The target was an alpha/beta hydrolase family protein from Actinomycetes.

Target sequence: MADQNRFEADPARVAIVLPGAYYTPARPLLHFARAVLLARGWTVQEVWWEPRALSDRAAASGWVCDQAVAALDQEKAERLLLVGKSLGTFAAPVAVERNLPAIWLTPLCGERHVTGALTATTAPTLLVGGTGDPTWNGDLARSTKAQVLEIPGADHGLETKADPVNSADILREVVATVDGFVARL

Starting minibinder sequence: SKLEELFKGISTYEEFNANAEKIAAEAKKEGFTREEAVDILHKYLKDYLDAGELDLAILTLTRYLDR

In silico complex, binder last:
């Protein structure tokens, strides 16, 4: 397992953060997701991995699932939550198997393992994606039982690169939505 | 290498995306592994693409490499 950062709050509630390849837990979306979780009393365990995780696509899916399972198996908390970004959303089948709530940011809706899990899960789920992101499928997302936040024009970073002020507005909206979702868990 | 030359002309995600299939084909032709191709992608694009764009670029390249 890659190096991890752990931020303690209530030991009975643990969120596992599964990042992108280059979109690390230090990037804005995951930084603020952590801040929200901590403010709501969730202990946060970040999984950090090398950007090479995608170098073998077939292995990447299984590898991400193995990383998620390994992280979950280290926890004794009564309540667990998965938070994934991009590559990290390959862990969606693990959330189904373990009946865990999840937050999936820019989920890889082009991947069968991901879409199958999003369709199958009955646990509380939040999906966030941008219409400018080719991996996002809004029709699929709305067909699931998940809470969906679809952001017009946002790319795979949930940003509008030509308009950074708007990107800050988007970040605020995403963070507020994550906060509301976590408050209801 | 010819693969590296293809990357040298790219400075935006749009330019990468427009050439991604050609880049993958060249990587296969020259016998690069996935890891080597991803390393070359990062080497040439890390100063032009942000983290979200890099994630997407790797996903795109590896999908073409699998065809």
């Amino acid at each position: 397992m890659a190096d991890q950062n752990r931020f303690e709050a209530d030991p009975a509630r643990v969120a596992i953060v599964l990042p992108g390849a280059y979109y690390t837990p230090a990037r804005p979306l995951l930084h603020f997701a952590r801040a929200v979780l901590l403010a709501r009393g969730w202990t946060v365990q970040e999984v950090w991995w090398e950007p090479r995780a995608l170098s073998d696509r077939a292995a990447a899916s299984g590898w991400v699932c193995d990383q998620a399972v390994a992280a979950l198996d280290q926890e004794k908390a009564e309540r667990l939550l998965l938070v994934g970004k991009s590559l990290g959303t390959f862990a969606a089948p693990v959330a189904v198997e373990r009946n865990l709530p999840a937050i999936w940011l820019t989920p890889l809706c082009g991947e069968r393992h991901v879409t199958g899990a999003l369709t199958a899960t009955t646990a509380p789920t939040l999906l966030v994606g941008g219409t400018g992101d080719p991996t996002w499928n809004g029709d699929l997302a709305r067909s699931t039982k998940a809470q969906v936040l679809e952001i017009p024009g946002a790319d795979h970073g949930l940003e509008t690169k030509a308009d950074p002020v708007n990107s800050a507005d988007i970040l605020r909206e995403v963070v507020a939505t994550v906060d509301g979702f976590v408050a209801r868990l | 290498s010819k693969l590296e030359e293809l990357f040298k002309g790219i400075s935006t995600y749009e330019e990468f995306n427009a050439n991604a299939e050609k880049i993958a084909a060249e990587a296969k032709k020259e016998g690069f592994t996935r890891e080597e191709a991803v390393d070359i992608l990062h080497k040439y694009l890390k100063d032009y693409l942000d983290a979200g764009e890099l994630d997407l670029a790797i996903l795109t390249l590896t999908r073409y490499l699998d065809r």

All structures and effects on binding described here were computed, and none has been tested experimentally.

## Mutant 1: D39Q/I58E

In the starting binder, D39 on helix 3 formed a salt bridge with target R52, and I58 on helix 4 rested against target Y22 and L54. With D39Q/I58E, the binder was predicted to bind about as tightly, so the start remained the parent sequence. Q39 made no lasting contact, and binder E53 lost its salt bridge to target K161. E58 hydrogen-bonded to target Y22, which may have offset those losses.

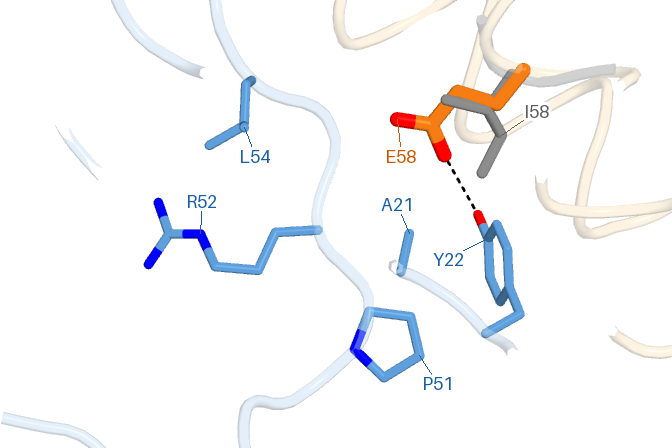
I58E, with the old side chain in gray, the new one in orange, and target residues including Y22, P51 and L54 in blue. In every panel, a dashed line is a polar contact in that particular model; the discussion ignores those that don't recur across predictions.

## Mutant 2: E53D

Binder E53, on helix 4, lay against target K161 in a salt bridge, near the like charge of target D155. Per the model, E53D probably left affinity about the same, and it was not kept. The shorter acid retained the bridge but lost the packing, suggesting that the packing mattered little.

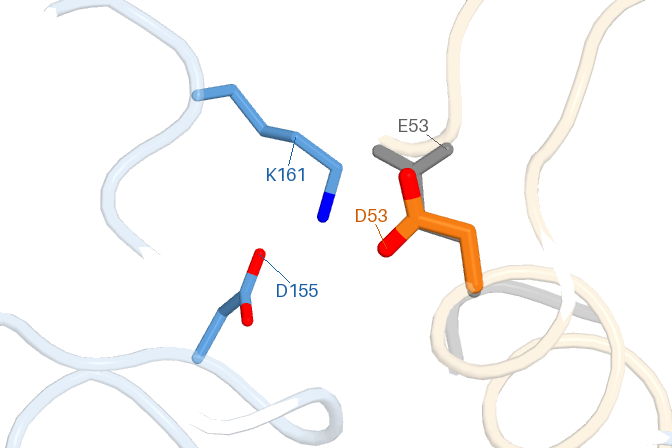
E53D beside target D155 and K161.

## Mutant 3: A51V/L54V

On helix 4, binder A51 touched target Y23 and R27, and binder L54 touched target Y22. Predicted binding was diminished in mutant A51V/L54V, which was dropped. Both valines held those contacts and V51 also reached target Y22, but binder D55 lost contact with target G20. Beta-branched side chains may have fitted this end of the helix poorly, though neither swap was tried alone.

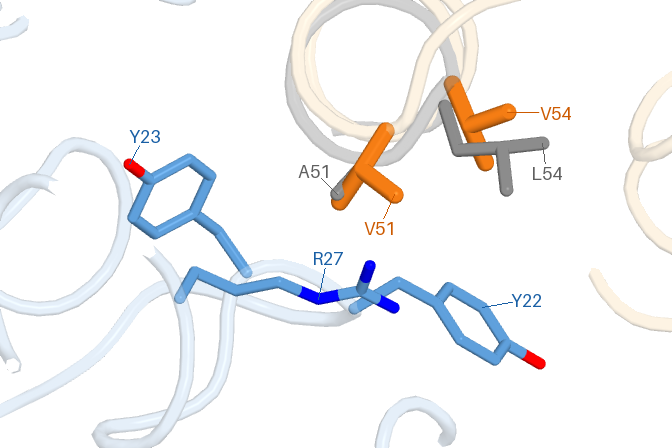
A51V/L54V with target Y22, Y23 and R27.

## Mutant 4: D39F/E53R/D66P

Binder D39 and E53 formed salt bridges with target R52 and K161 respectively, while D66, at the end of helix 4, grazed target R57. With D39F/E53R/D66P, predicted affinity fell sharply, and the parent sequence stood. The binder could not be placed reliably on the target. Lost salt bridges, an arginine facing a lysine and a helix-breaking proline were all plausible causes.

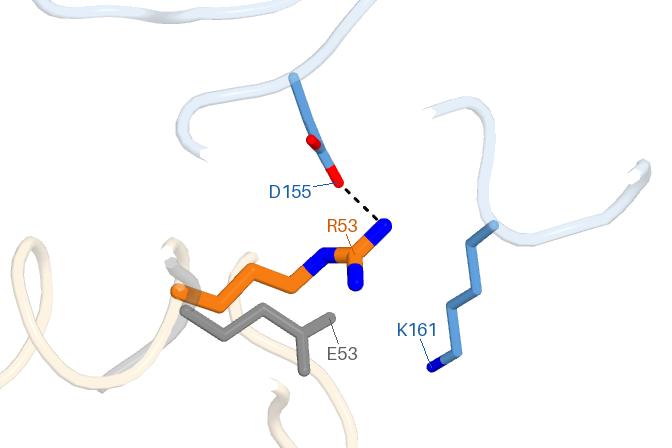
E53R with target D155 and K161.

## Mutant 5: R34Y/D55N

Binder R34, on helix 3, leaned on target S55 and D56. Binder D55, on helix 4, nestled against the target loop at G20 to Y22 and hydrogen-bonded to the backbone of A21, Y22 and Y23. R34Y/D55N gave a large predicted loss of affinity and was discarded. No trustworthy arrangement of the complex emerged. Backbone NH groups suit a carboxylate better than a neutral amide, making D55N the likelier cause, although R34Y could have contributed.

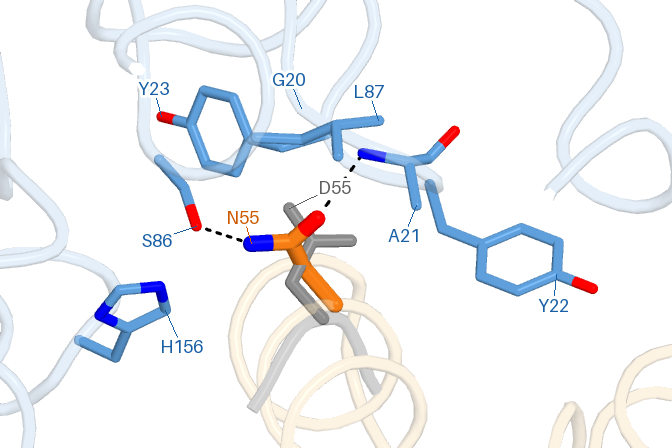
D55N with target G20 to Y23, S86, L87 and H156.

## Mutant 6: T62V

Binder T62, on helix 4, only brushed target L54 and R57. Computationally, the T62V binder bound comparably to the parent sequence, which was retained. Valine made no persistent contact, while binder Y48 gained a backbone hydrogen bond to target K161. The threonine hydroxyl seemed dispensable in this background.

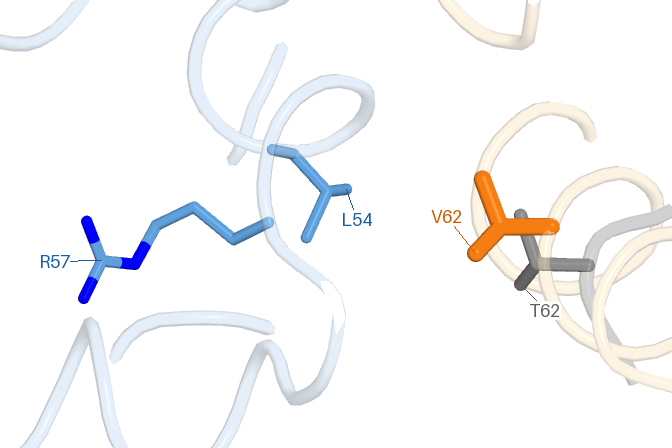
T62V near target L54 and R57.

## Mutant 7: L56Y

Binder L56, on helix 4, sat against target P134 and H156. With L56Y, the modeled binder appeared to bind far less tightly, and the swap was rejected. Tyrosine kept both neighbors and reached target T135, but binder I58 lost touch with target L54. The ring may have been too bulky for this spot, shifting the helix.

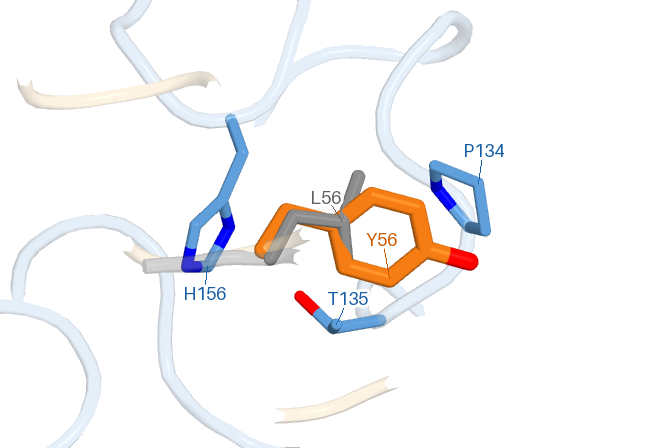
L56Y with target P134, T135 and H156.

## Mutant 8: R34N/H42A/T60I

On helix 3, binder R34 contacted target S55 and D56, and H42 contacted target Y22. Binder T60, on helix 4, had no regular partner on the target. Per the model, R34N/H42A/T60I probably boosted affinity, and this mutant became the parent sequence. N34 only skimmed target S55, A42 still met target Y22, and I60 made no lasting contact. These contacts did not explain the gain, and no single swap could be credited.

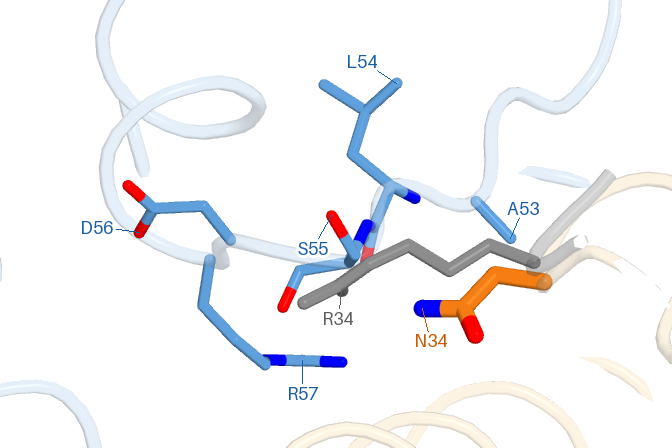
R34N alongside target A53 to R57.

## Mutant 9: D50V/L59F/D66P

Binder D50, in the loop before helix 4, formed a salt bridge with target K161 near the target acids D155 and E159. On helix 4, L59 touched target L108 and D66 grazed target R57. Predicted binding was greatly diminished in mutant D50V/L59F/D66P, which was set aside. V50 and P66 made no stable contacts, while F59 spread across target L108, E111 and T135. The lost bridge, the larger ring or the proline could each have been responsible.

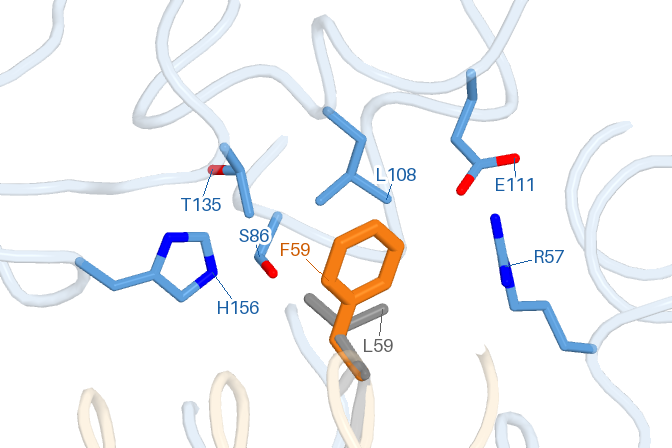
L59F among target residues including L108, E111 and T135.

## Mutant 10: A51L/D55E

Binder A51 now touched target Y22, Y23 and R27, and D55 still held the target backbone from A21 to Y23. With A51L/D55E, computed affinity dropped steeply, and neither swap was kept. The placement of the binder was too uncertain to show contacts. Enlarging both residues may have crowded the target loop.

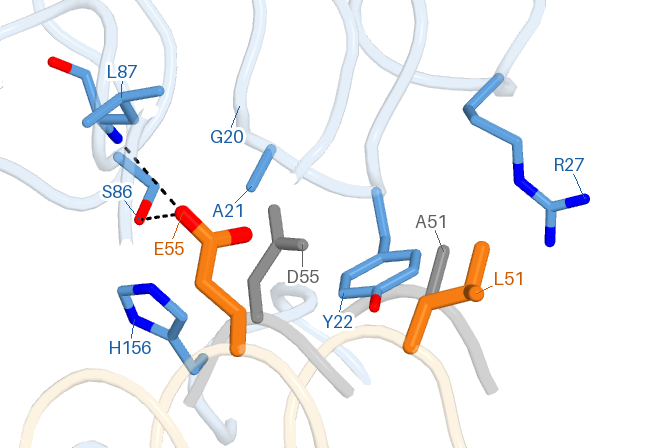
A51L/D55E with target residues including G20, A21, Y22 and R27.

## Mutant 11: E35K/D55E

Here the swap at loop-bound D55 was paired with one at binder E35, on helix 3, which had no consistent target contact in this parent sequence. E35K/D55E brought a large predicted loss of affinity and was not carried forward. E55 kept the backbone hydrogen bonds and added one to target S86, K35 brushed target S55, and binder A42 lost contact with target Y22. The longer acid may have held the loop only by displacing the binder, though the charge reversal at 35 could not be excluded.

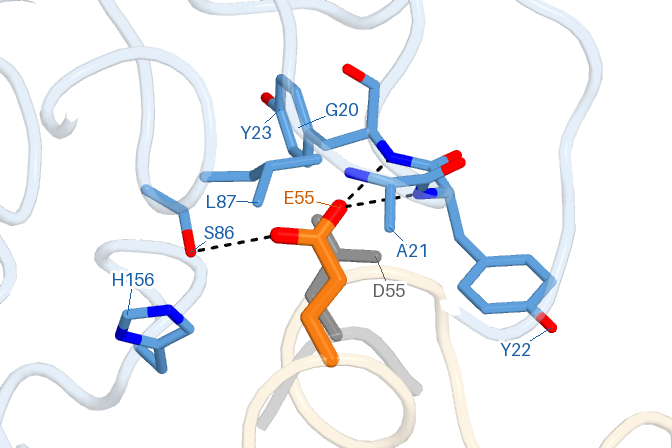
D55E with target G20 to Y23, S86, L87 and H156.

## Mutant 12: L56F

Binder L56 still lay against target P134 and H156. Computationally, the L56F binder compared very unfavorably with the parent sequence and was dropped. Like tyrosine, phenylalanine added a contact with target T135, and binder R63 also came against target R57. The similar results for both rings pointed to aromatic bulk or shape, more than the tyrosine hydroxyl, as the problem.

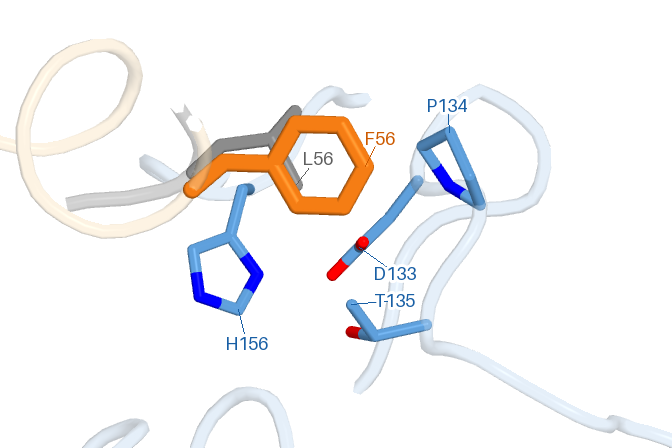
L56F with target D133, P134, T135 and H156.

## Mutant 13: I58L

At this stage, binder I58 rested only on target Y22. With I58L, the binder was predicted to bind more tightly, and the swap joined the parent sequence. L58 reached target P51 and L87 as well as Y22. Binder D55 gained a hydrogen bond to target S86 and contact with L87, and binder D66 hydrogen-bonded to the backbone of target R57. Moving the side-chain branch outward probably filled this hydrophobic patch better and helped seat helix 4.

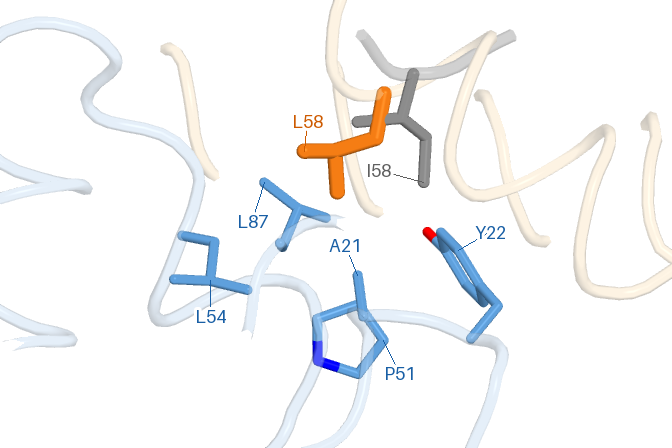
I58L among target A21, Y22, P51, L54 and L87.

## Mutant 14: N34D/E35Y

Binder N34 now touched target S55 and hydrogen-bonded to its backbone, while E35 skimmed target R52 and S55. Per the model, N34D/E35Y probably lowered affinity, so the parent sequence stayed. D34 bonded to the backbone of target R57 instead, close to target D56, and Y35 made only glancing contacts. Despite some new contacts elsewhere, binder A42 lost target Y22, and binder D55 lost target S86 and L87. Repulsion between binder D34 and target D56 may have contributed.

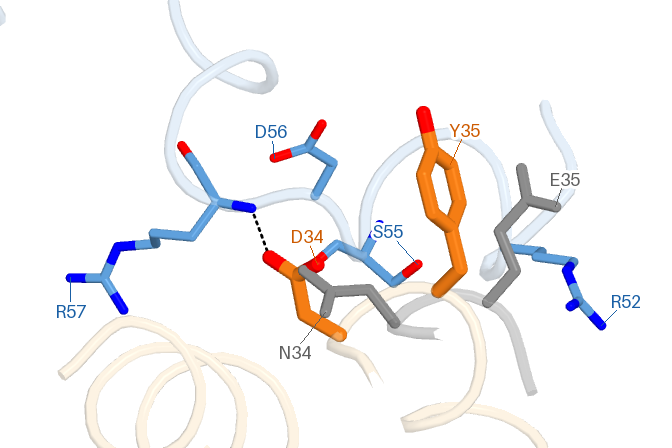
N34D/E35Y with target R52, S55, D56 and R57.

## Mutant 15: T62D

Binder T62 had by now settled against target S55 and R57. Mutant T62D showed diminished predicted binding and was not adopted. D62 formed a salt bridge with target R57, but binder D39 lost its bridge to target R52, and binder N34 and D55 lost their hydrogen bonds to target S55 and S86 respectively. The new charge pair apparently did not repay those losses.

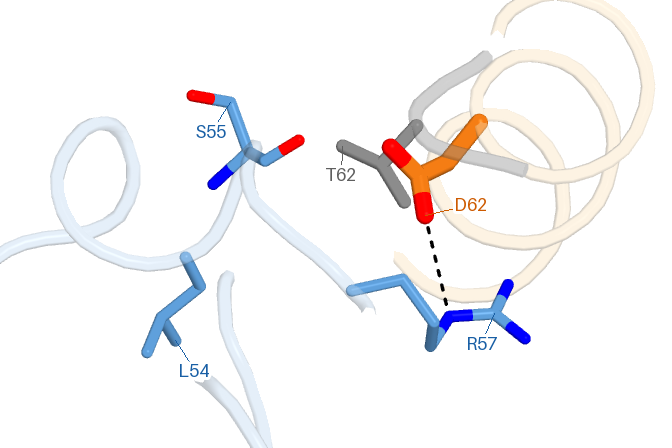
T62D beside target L54, S55 and R57.

## Mutant 16: E35F/T62S

Binder E35 lightly touched target R52 and S55, and T62 lay on target S55 and R57. With E35F/T62S, expected affinity fell by a wide margin, and both swaps were dropped. F35 made fuller contact with target R52 and S55, while S62 kept only target R57. Binder D55 lost target S86 and L87, and binder L58 lost target P51. New packing at the edge may have come at the expense of the center, but the swaps were not tested separately.

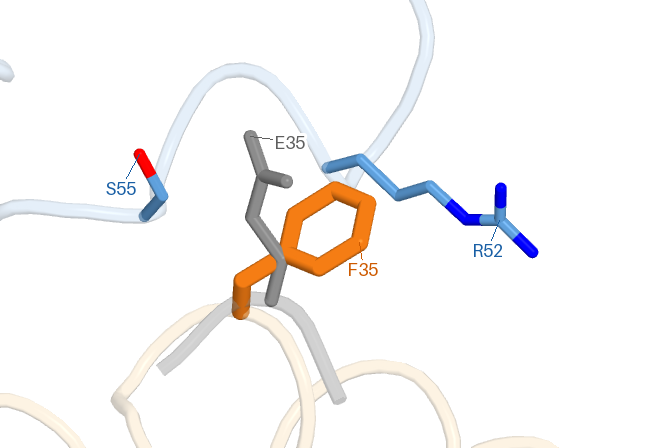
E35F beside target R52 and S55.

## Mutant 17: L41M/I60D

Binder L41, on helix 3, only just reached target Y22, and I60 had no lasting target contact. L41M/I60D gave a predicted gain in affinity and became the parent sequence. M41 settled against target Y22, while D60 did not engage the target. Flexible methionine may have fitted the ring better, although an indirect benefit from D60 remained possible.

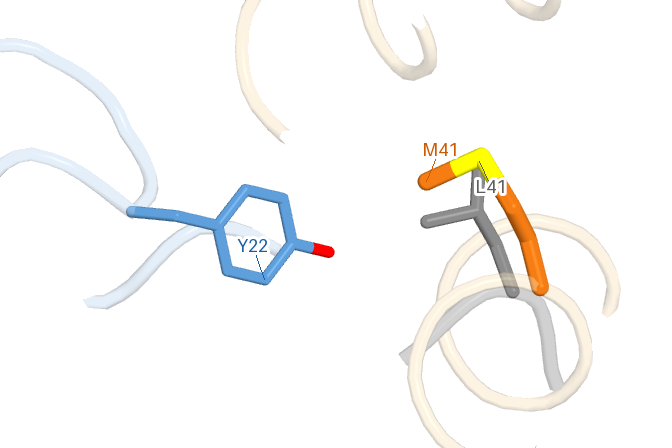
L41M beside target Y22.

## The final design

Mutant 17 was the best design overall, with far stronger predicted binding than the start and a confidently modeled interface. Relative to the start, it carried R34N/L41M/H42A/I58L/T60D.

Final sequence: SKLEELFKGISTYEEFNANAEKIAAEAKKEGFTNEEAVDIMAKYLKDYLDAGELDLALLDLTRYLDR

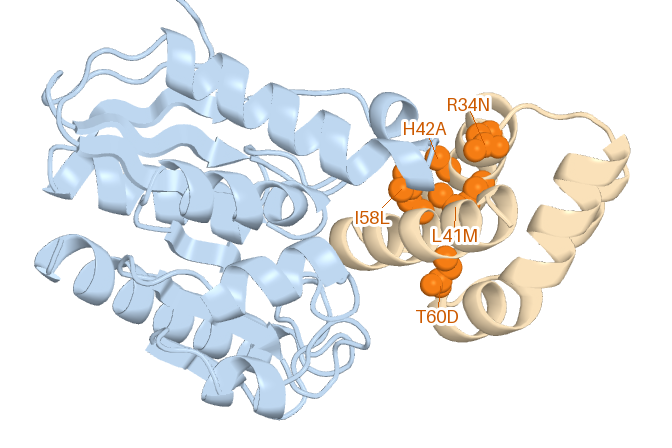
The final complex, with the target in pale blue, the binder in pale orange and the side chains that differ from the start as orange spheres.

## What this target wants from a binder

The predictions favored an interface centered on binder helix 4, with aspartate at 55 hydrogen-bonding to target S86 and the backbone of A21 to Y23. Around it they favored aliphatic side chains: leucine at 56 against target P134 and H156, and leucine at 58 against target Y22 and P51. The best design also kept a small alanine at 51 by target Y23 and R27, and leucine at 59 by target L87 and L108, while binder M41, A42 and L54 gathered around target Y22.

At the edges, either acid at binder position 53 paired with target K161. Neutral, polar N34 and T62 suited the target stretch from S55 to R57.

The predictions argued most clearly against aromatic rings at binder position 56 and, less strongly, aspartate at 62. Replacing D55, enlarging A51, placing an aromatic at 35 and putting proline at 66 also accompanied weaker predicted binding, though always alongside other swaps. An added contact was often no benefit when the fit around binder positions 55 to 58 loosened.